# Reading a minibinder's interface with a plant C2 domain protein

The starting design is a helical minibinder of 78 residues that rests its third helix against a C2 domain-containing protein from flowering plants (Mesangiospermae).

Target sequence, possibly one domain of the protein: MGSGILEVLLVDACCLKDTDCFGIFSCGIFACCCGKDTKFIGKMDPYVLIHFGNEERKSKVARWQGGNPVWNEKFTFEAEYPGEKNDLYKLTFKIMDEDTLTGGDFVGESVIYVKDVISLGVEEGTIELPTAKYSVVLQDKRYYGDIRVGVKFIRKVEGVKEKDTAACKESHSASE

Starting binder: GPEEEVEAIYEERREILLEKMKEGKMDEDAFDELRESFRKDAKKLSERKGDRMLYLMAPIFISFLYHIYEDYKEALAQ

Modelled complex:
């Protein structure tokens, strides 16, 4: 059993569904401006709740950036290996629209399964995937927009290279 | 280019996954076999091209395969 660091780079998102008209307080009801005959376009303020294992992180709020927010923010999580039986190492991104009156409205969710990343990183010490776009799923299960995320796993160092260091030291000493 | 070749290998596996799920023939063992088949092909391509980035793309596409299969299992449970 060992551990490592799962590093997540939350870059940006594209084409998220705008929810601002849904939470209009002045109406006193959930009249959706985006889906109704009258619509006032406001830009939502997206942030992301990132969940891995028993840990959660919250990104900065991308104020007034609407459906194309940019965060460029790194988060770290501890990952233990091997995990529980059938653990896929689920990394969940819950995209929210900040609203001072309601606390936040759900925009969509993206899931990345990082089991194979961790497996490779355990074998190789460190593995870094290229950034990629991952689909966003709405409450009603439709695909709408994407987020761009980079994933890196760093195996915790356990003195595995002590023999190599000692060999180098012995070689240096013998030459004198 | 070679990135498109990895995408093509993934698309073949995605179509097999979708077809087998539609037929009710996908279980955990079949999915694991599909996933490993893709990983092996991506590794071979990476070695032929001398480009490790192609191998590093495999976990990304494998996450896409998991997403499809896990959604399917969730839908069946309802």
């Amino acid at each position: 059993m060992g551990s490592g660091i799962l590093e997540v780079l939350l870059v940006d998102a594209c084409c998220l569904k705008d929810t601002d008209c849904f939470g209009i307080f002045s109406c006193g009801i959930f009249a959706c401006c985006c889906g109704k005959d009258t619509k006032f376009i406001g830009k939502m303020d997206p942030y992301v709740l990132i969940h891995f294992g028993n840990e959660e992180r919250k990104s900065k709020v991308a104020r007034w950036q609407g459906g194309n927010p940019v965060w460029n923010e790194k988060f770290t999580f501890e990952a233990e290996y091997p995990g529980e039986k059938n653990d896929l190492y689920k990394l969940t991104f819950k995209i929210m629209d900040e609203d001072t009156l309601t606390g936040g409205d759900f925009v969509g969710e993206s899931v990345i399964y990082v089991k194979d990343v961790i497996s490779l990183g355990v074998e190789e010490g460190t593995i870094e995937l290229p950034t990629a776009k991952y689909s966003v799923v709405l409450q009603d299960k439709r695909y709408y927009g994407d987020i761009r995320v980079g994933v890196k796993f760093i195996r915790k160092v356990e003195g595995v290279k002590e023999k190599d260091t000692a060999a180098c030291k012995e070689s240096h000493s013998a030459s004198e | 280019g070679p990135e498109e070749e990895v995408e093509a290998i993934y698309e073949e596996r995605r179509e097999i996954l979708l077809e087998k799920m539609k037929e009710g023939k996908m279980d955990e063992d079949a999915f694991d076999e599909l996933r490993e088949s893709f990983r092996k092909d991506a590794k071979k391509l990476s070695e032929r091209k001398g480009d490790r980035m192609l191998y590093l793309m495999a976990p990304i596409f494998i996450s896409f395969l998991y997403h499809i299969y896990e959604d399917y299992k969730e839908a069946l449970a309802q």

Along binder helix 3, M53, Y55, L56, P59, I60 and F64 cover a largely nonpolar patch formed by target L120, I127, L129, P130, A132 and Y134. Binder S63 hydrogen-bonds to the backbone of target Y113, and binder H67 leans on target Y143. Salt bridges join binder R35 and R39, on helix 2, to target D116, and binder R52 to target E124.

All structures and binding changes here are computed predictions, not measurements. Each variant is built on the best design so far, called the reference. Residues belong to the binder unless marked as the target's.

## 1. Positions 13 and 64

What does R13->Y/F64->K do to the starting design?

Result: Predicted affinity falls. Position 13, on helix 1, makes no lasting target contact with either side chain. F64 rests against target Y134, whereas lysine only grazes target K133. Losing the contact between aromatic rings is the likelier cause, though the swaps are not separated.

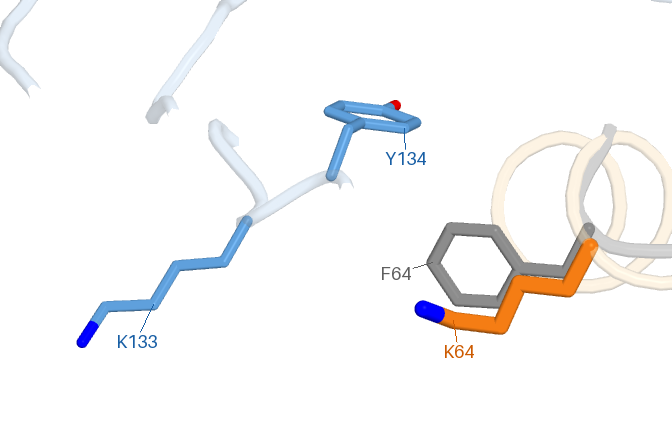
F64->K beside target K133 and Y134, with the old side chain gray, the new one orange and target residues blue. Only one of the repeated predictions is pictured each time, with dashes for its possible hydrogen bonds; only those that persist from model to model count as bonds in the text.

## 2. Positions 53 and 64

How does M53->E/F64->K compare with the start?

Result: Predicted affinity falls again. Glutamate gives up methionine's contact with target P130, and lysine leaves target Y134. I60 also loses target L129, and H67 loses target Y143. Charged groups probably make poor covers for this nonpolar surface.

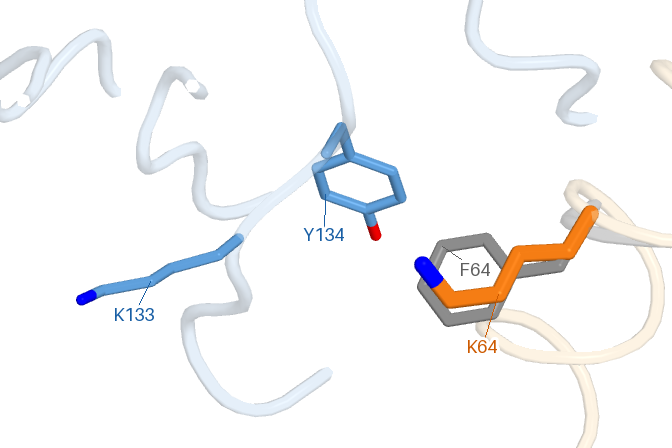
F64->K with target K133 and Y134.

## 3. Positions 53 and 60

What follows from M53->E/I60->L?

Result: Predicted affinity falls sharply, and the binder can no longer be placed reliably. In the reference, I60 nestles among target L129, P130, A132 and Y134. Leucine is the same size but branches farther from the backbone, so it may fit poorly there. Variant 2 stays in place with M53->E, which casts suspicion on I60->L without isolating it.

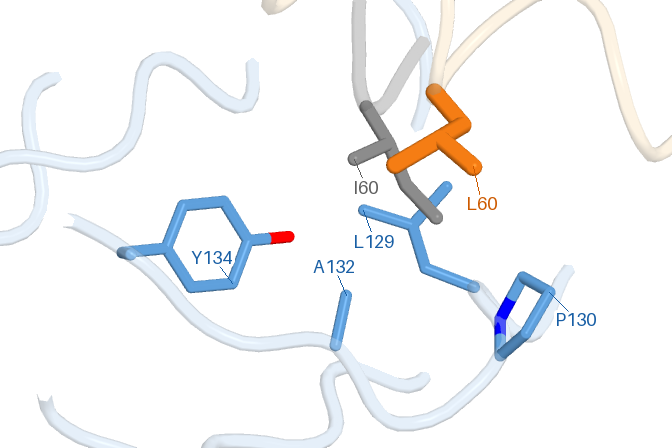
I60->L with target L129, P130, A132 and Y134.

## 4. Positions 13 and 63

How does R13->Y/S63->N fare?

Result: The pair lowers predicted affinity. Position 13 stays off the interface. Asparagine keeps serine's hydrogen bond to the target Y113 backbone and adds contact with target I112, while H67 moves from target Y143 to bond with the target V111 backbone. These contacts do not readily explain the fall.

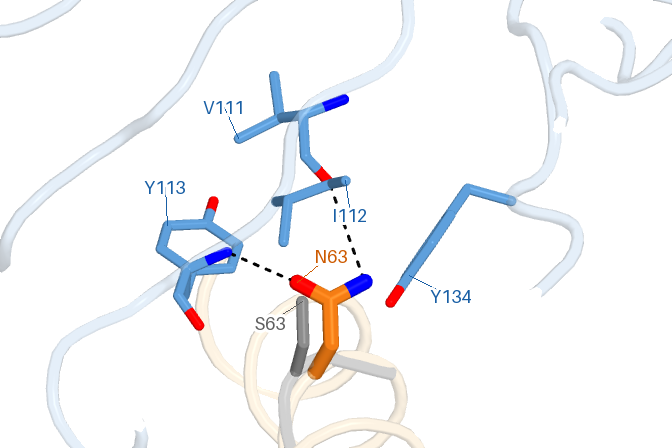
S63->N among target V111, I112, Y113 and Y134.

## 5. Positions 56 and 70

What do two new aromatic side chains, L56->F/E70->W, bring?

Result: A fall in predicted affinity. Phenylalanine still meets target I127, but tryptophan trades target L88 and Y113 for target E109 and V111. The binder shifts, separating R39 from target D116, I60 from target L129 and Y66 from target L88. The added bulk may keep helix 3 from seating as before.

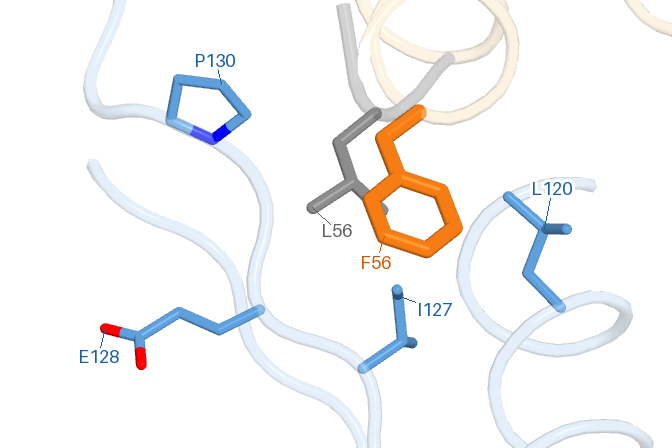
L56->F near target L120, I127, E128 and P130.

## 6. Positions 57 and 64

What is the effect of M57->V/F64->E?

Result: Predicted affinity falls steeply. Position 57 only brushes target P130 before and after. Glutamate at 64 finds no partner to replace target Y134, and I60 and H67 lose target L129 and Y143 respectively. Both charges at 64 now accompany losses, suggesting that the ring matters.

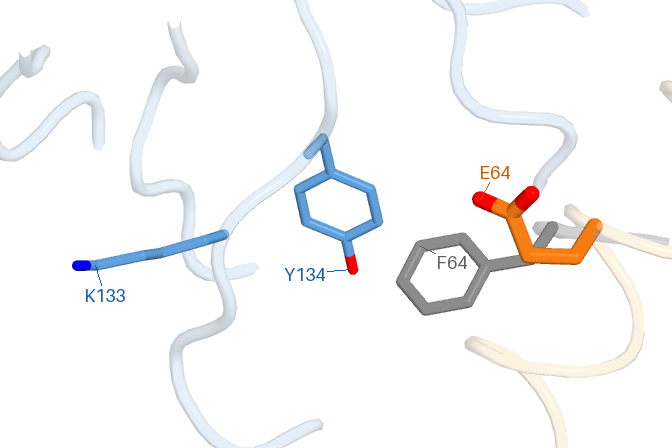
F64->E beside target K133 and Y134.

## 7. Positions 55 and 67

What happens when amides replace rings in Y55->Q/H67->N?

Result: Predicted affinity rises, and this variant becomes the reference. Asparagine exchanges histidine's contact with target Y143 for a hydrogen bond to the target V111 backbone and contact with target Y113. A short amide plausibly suits the exposed backbone of this strand.

Glutamine only skims target L120 and E124, where tyrosine lay against the leucine. Elsewhere, P59 gains target D116, R39 loses its salt bridge, and R35 nears the similarly charged target K115. The new hydrogen bond is an appealing explanation, but either swap could contribute.

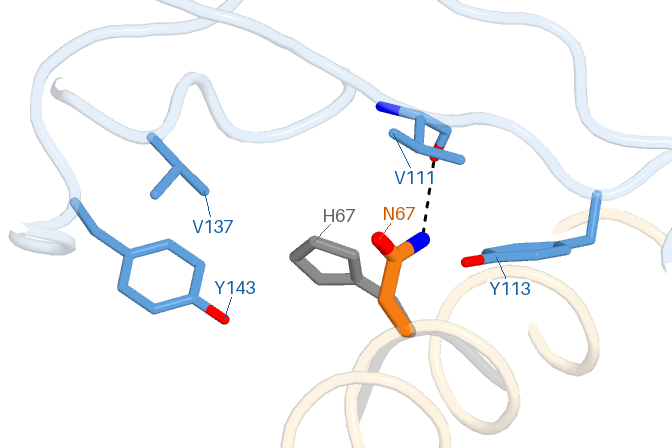
H67->N with target V111, Y113, V137 and Y143.

## 8. Positions 32 and 67

How does the new reference respond to D32->Y/N67->Y?

Result: Its predicted affinity falls sharply. Position 32, on helix 2, has no stable target partner either way. Tyrosine at 67 touches target V111, Y113 and V137 but lacks the backbone hydrogen bond, and the salt bridge to target D116 passes from R35 to R39. Wider contact seems a poor substitute for asparagine's polar fit.

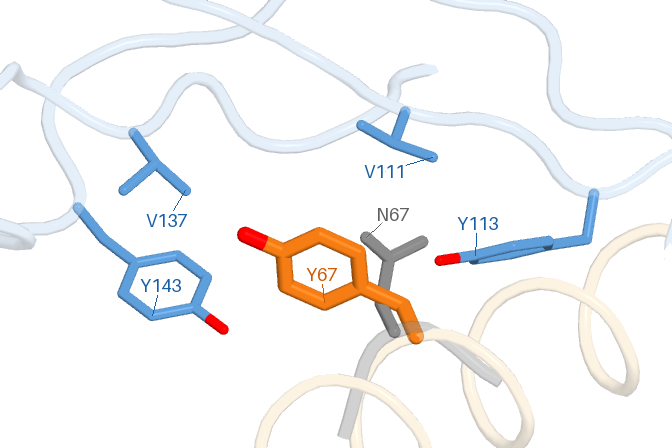
N67->Y with target V111, Y113, V137 and Y143.

## 9. Positions 32 and 56

Where does D32->Q/L56->F lead?

Result: Predicted affinity falls. Position 32 remains out of contact. Phenylalanine reaches target L120 as well as target I127, but P59 loses its own contact with that leucine. Together with variant 5, this hints that a ring at 56 is too bulky.

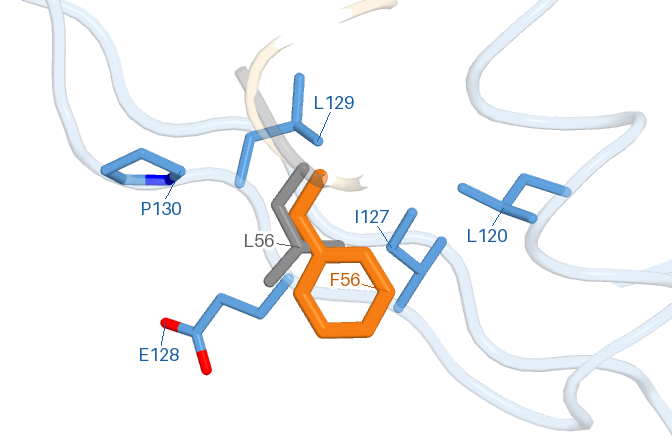
L56->F among target L120, I127, L129 and P130.

## 10. Positions 52 and 63

What comes of R52->Y/S63->N?

Result: A large fall in predicted affinity. Tyrosine lies against target I127 but cannot replace arginine's salt bridge to target E124. Asparagine keeps the backbone bond at 63 and spreads onto target I112 and Y134, while I60 loses the latter. Both the missing charge pair and crowding near I60 could be responsible.

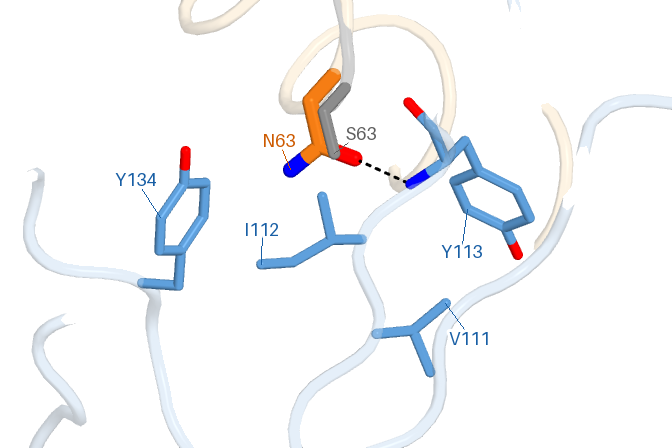
S63->N beside target V111, I112, Y113 and Y134.

## 11. Positions 41 and 66

How does D41->E/Y66->F compare with the reference?

Result: Predicted affinity holds about level, and the reference stays. Neither acid at 41, on helix 2, engages the target. Phenylalanine keeps the contact with target Y113 and adds target K90, while several neighboring contacts rearrange. The tyrosine hydroxyl appears dispensable.

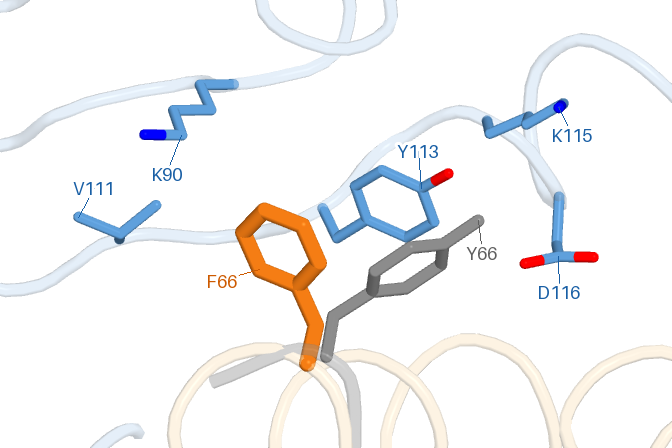
Y66->F near target K90, V111 and Y113.

## 12. Positions 52 and 62

What does shortening two side chains with R52->A/I62->V do?

Result: It lowers predicted affinity. Alanine removes the salt bridge to target E124. Valine still touches target D116, though P59 no longer does. As in variant 10, the lost charge pair is a plausible cause, but the second swap may share the cost.

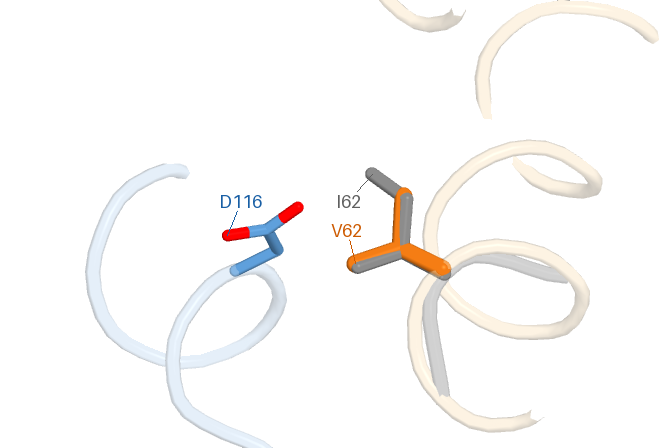
I62->V next to target D116.

## 13. Positions 35 and 70

How does R35->H/E70->M turn out?

Result: Predicted affinity falls. Histidine replaces the salt bridge to target D116 with a hydrogen bond and lies against target Y113 and K115. Methionine moves position 70 from target L88 and Y113 to target K90 and V111. I62 loses target D116 and N67 loses target Y113, so the new contacts apparently do not repay those given up.

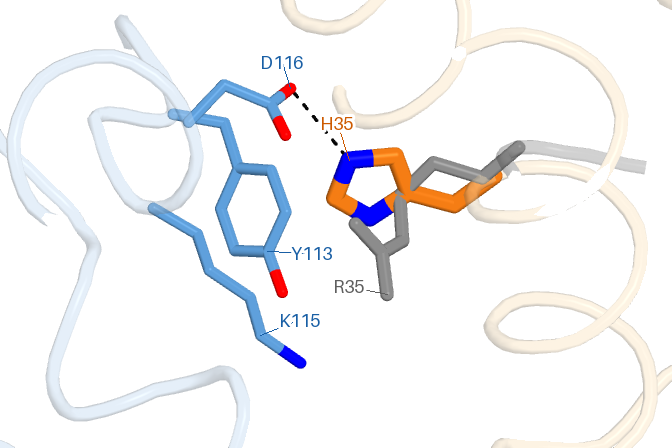
R35->H with target Y113, K115 and D116.

## 14. Positions 63 and 67

What happens with S63->A/N67->H?

Result: Predicted affinity falls steeply, leaving no trustworthy bound arrangement. The swaps replace both residues that bond to the backbone at target V111 and Y113. Alanine has no hydroxyl, and histidine holds its polar atoms differently from asparagine, so the helix may lose its hold on the strand.

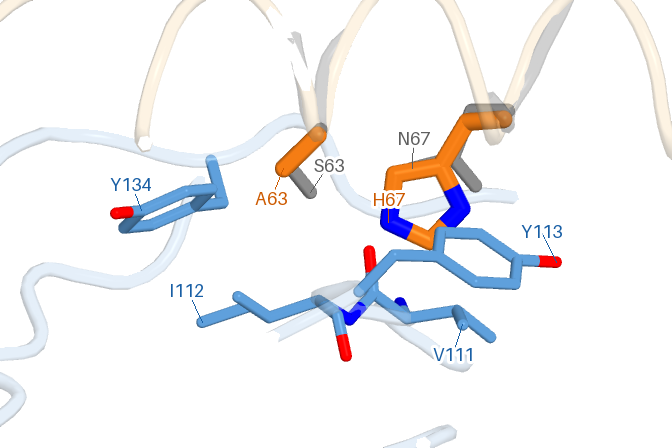
S63->A/N67->H laid onto the reference pose, with target V111, I112, Y113 and Y134.

## 15. Positions 66 and 67

And what about Y66->F/N67->H?

Result: Here too, predicted affinity falls a long way. Phenylalanine contacts target L88 and Y113. Histidine still touches target Y113 but makes no bond to target V111, and P59 loses target L120. Since Y66->F is tolerated in variant 11, losing N67 is probably the main cost.

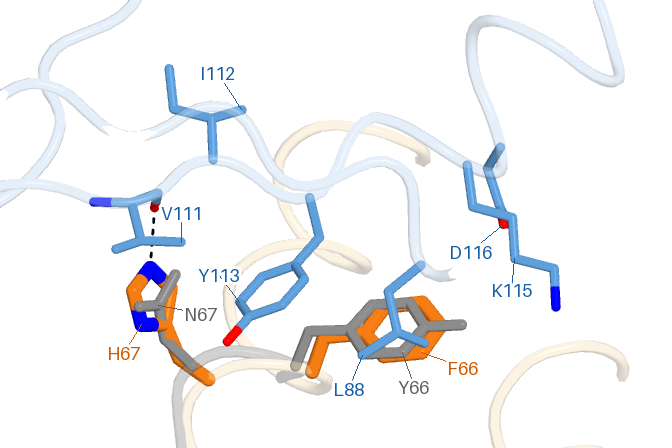
Y66->F/N67->H near target L88, V111 and Y113.

## 16. Positions 63 and 67

What does a pair of histidines, S63->H/N67->H, do?

Result: Predicted affinity falls sharply. The binder's placement is too uncertain for new contacts to be read. Both backbone-bonding residues are again replaced, and neither a smaller nor a larger side chain at 63 appears to compensate.

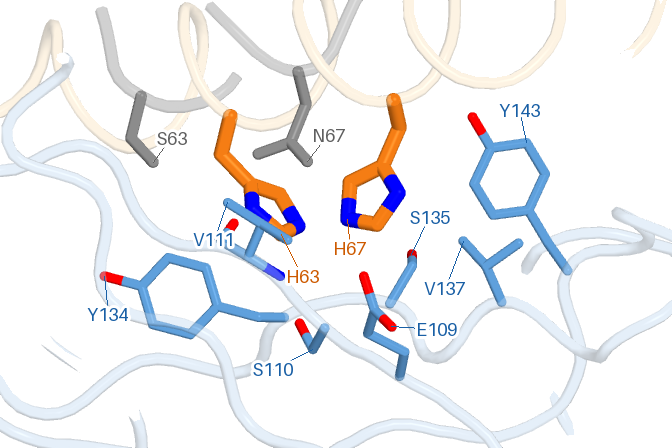
S63->H/N67->H with target residues including V111, Y134, V137 and Y143.

## 17. Positions 7 and 54

How does E7->R/L54->I fare?

Result: Predicted affinity rises, and both swaps enter the reference. Neither position 7, on helix 1, nor position 54, on helix 3, holds a target contact before or after. The contacts leave this gain unexplained, though an effect on the binder's own fold is possible.

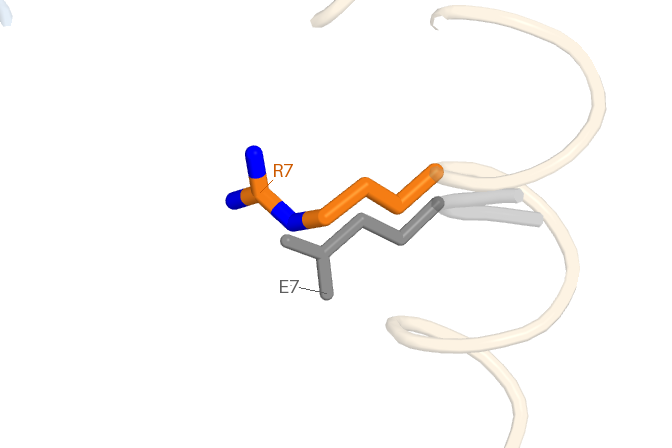
E7->R, with no target residue near enough to draw.

## The best design

Variant 17 is the best of the series, carrying E7->R/L54->I/Y55->Q/H67->N. Its predicted affinity is far above that of the start, and its interface is modelled with confidence.

Final binder: GPEEEVRAIYEERREILLEKMKEGKMDEDAFDELRESFRKDAKKLSERKGDRMIQLMAPIFISFLYNIYEDYKEALAQ

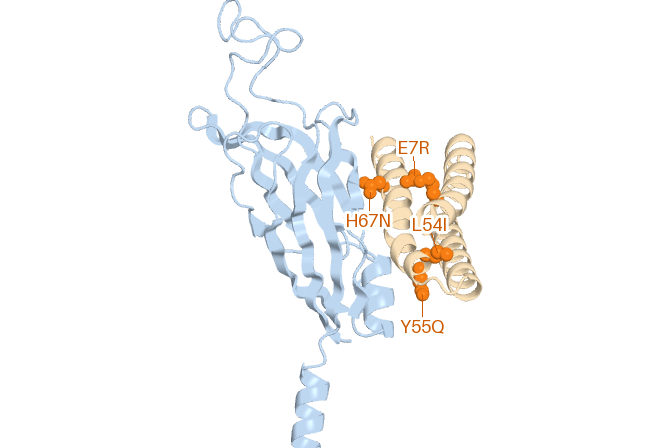
The whole final complex, with the target pale blue, the binder pale orange and side chains that differ from the start as orange spheres.

## What does this target want from a binder?

The predictions favor a helix that combines nonpolar packing with hydrogen bonds to a strand. M53, L56, P59, I60 and F64 cover the patch around target I127, L129, P130 and Y134, with isoleucine at 60 and an aromatic ring at 64 apparently well matched. The short polar side chains S63 and N67 bond to the backbone of target Y113 and V111, and either tyrosine or phenylalanine serves at 66. Arginines at 35 and 52 pair with target D116 and E124.

The predictions disfavor variants with charge at 53 or 64, leucine at 60, a ring at 56 or 67, large nonpolar residues at 70, or replacements for S63 or either of those arginines. Because every variant carries two swaps, these preferences for single positions remain inferences.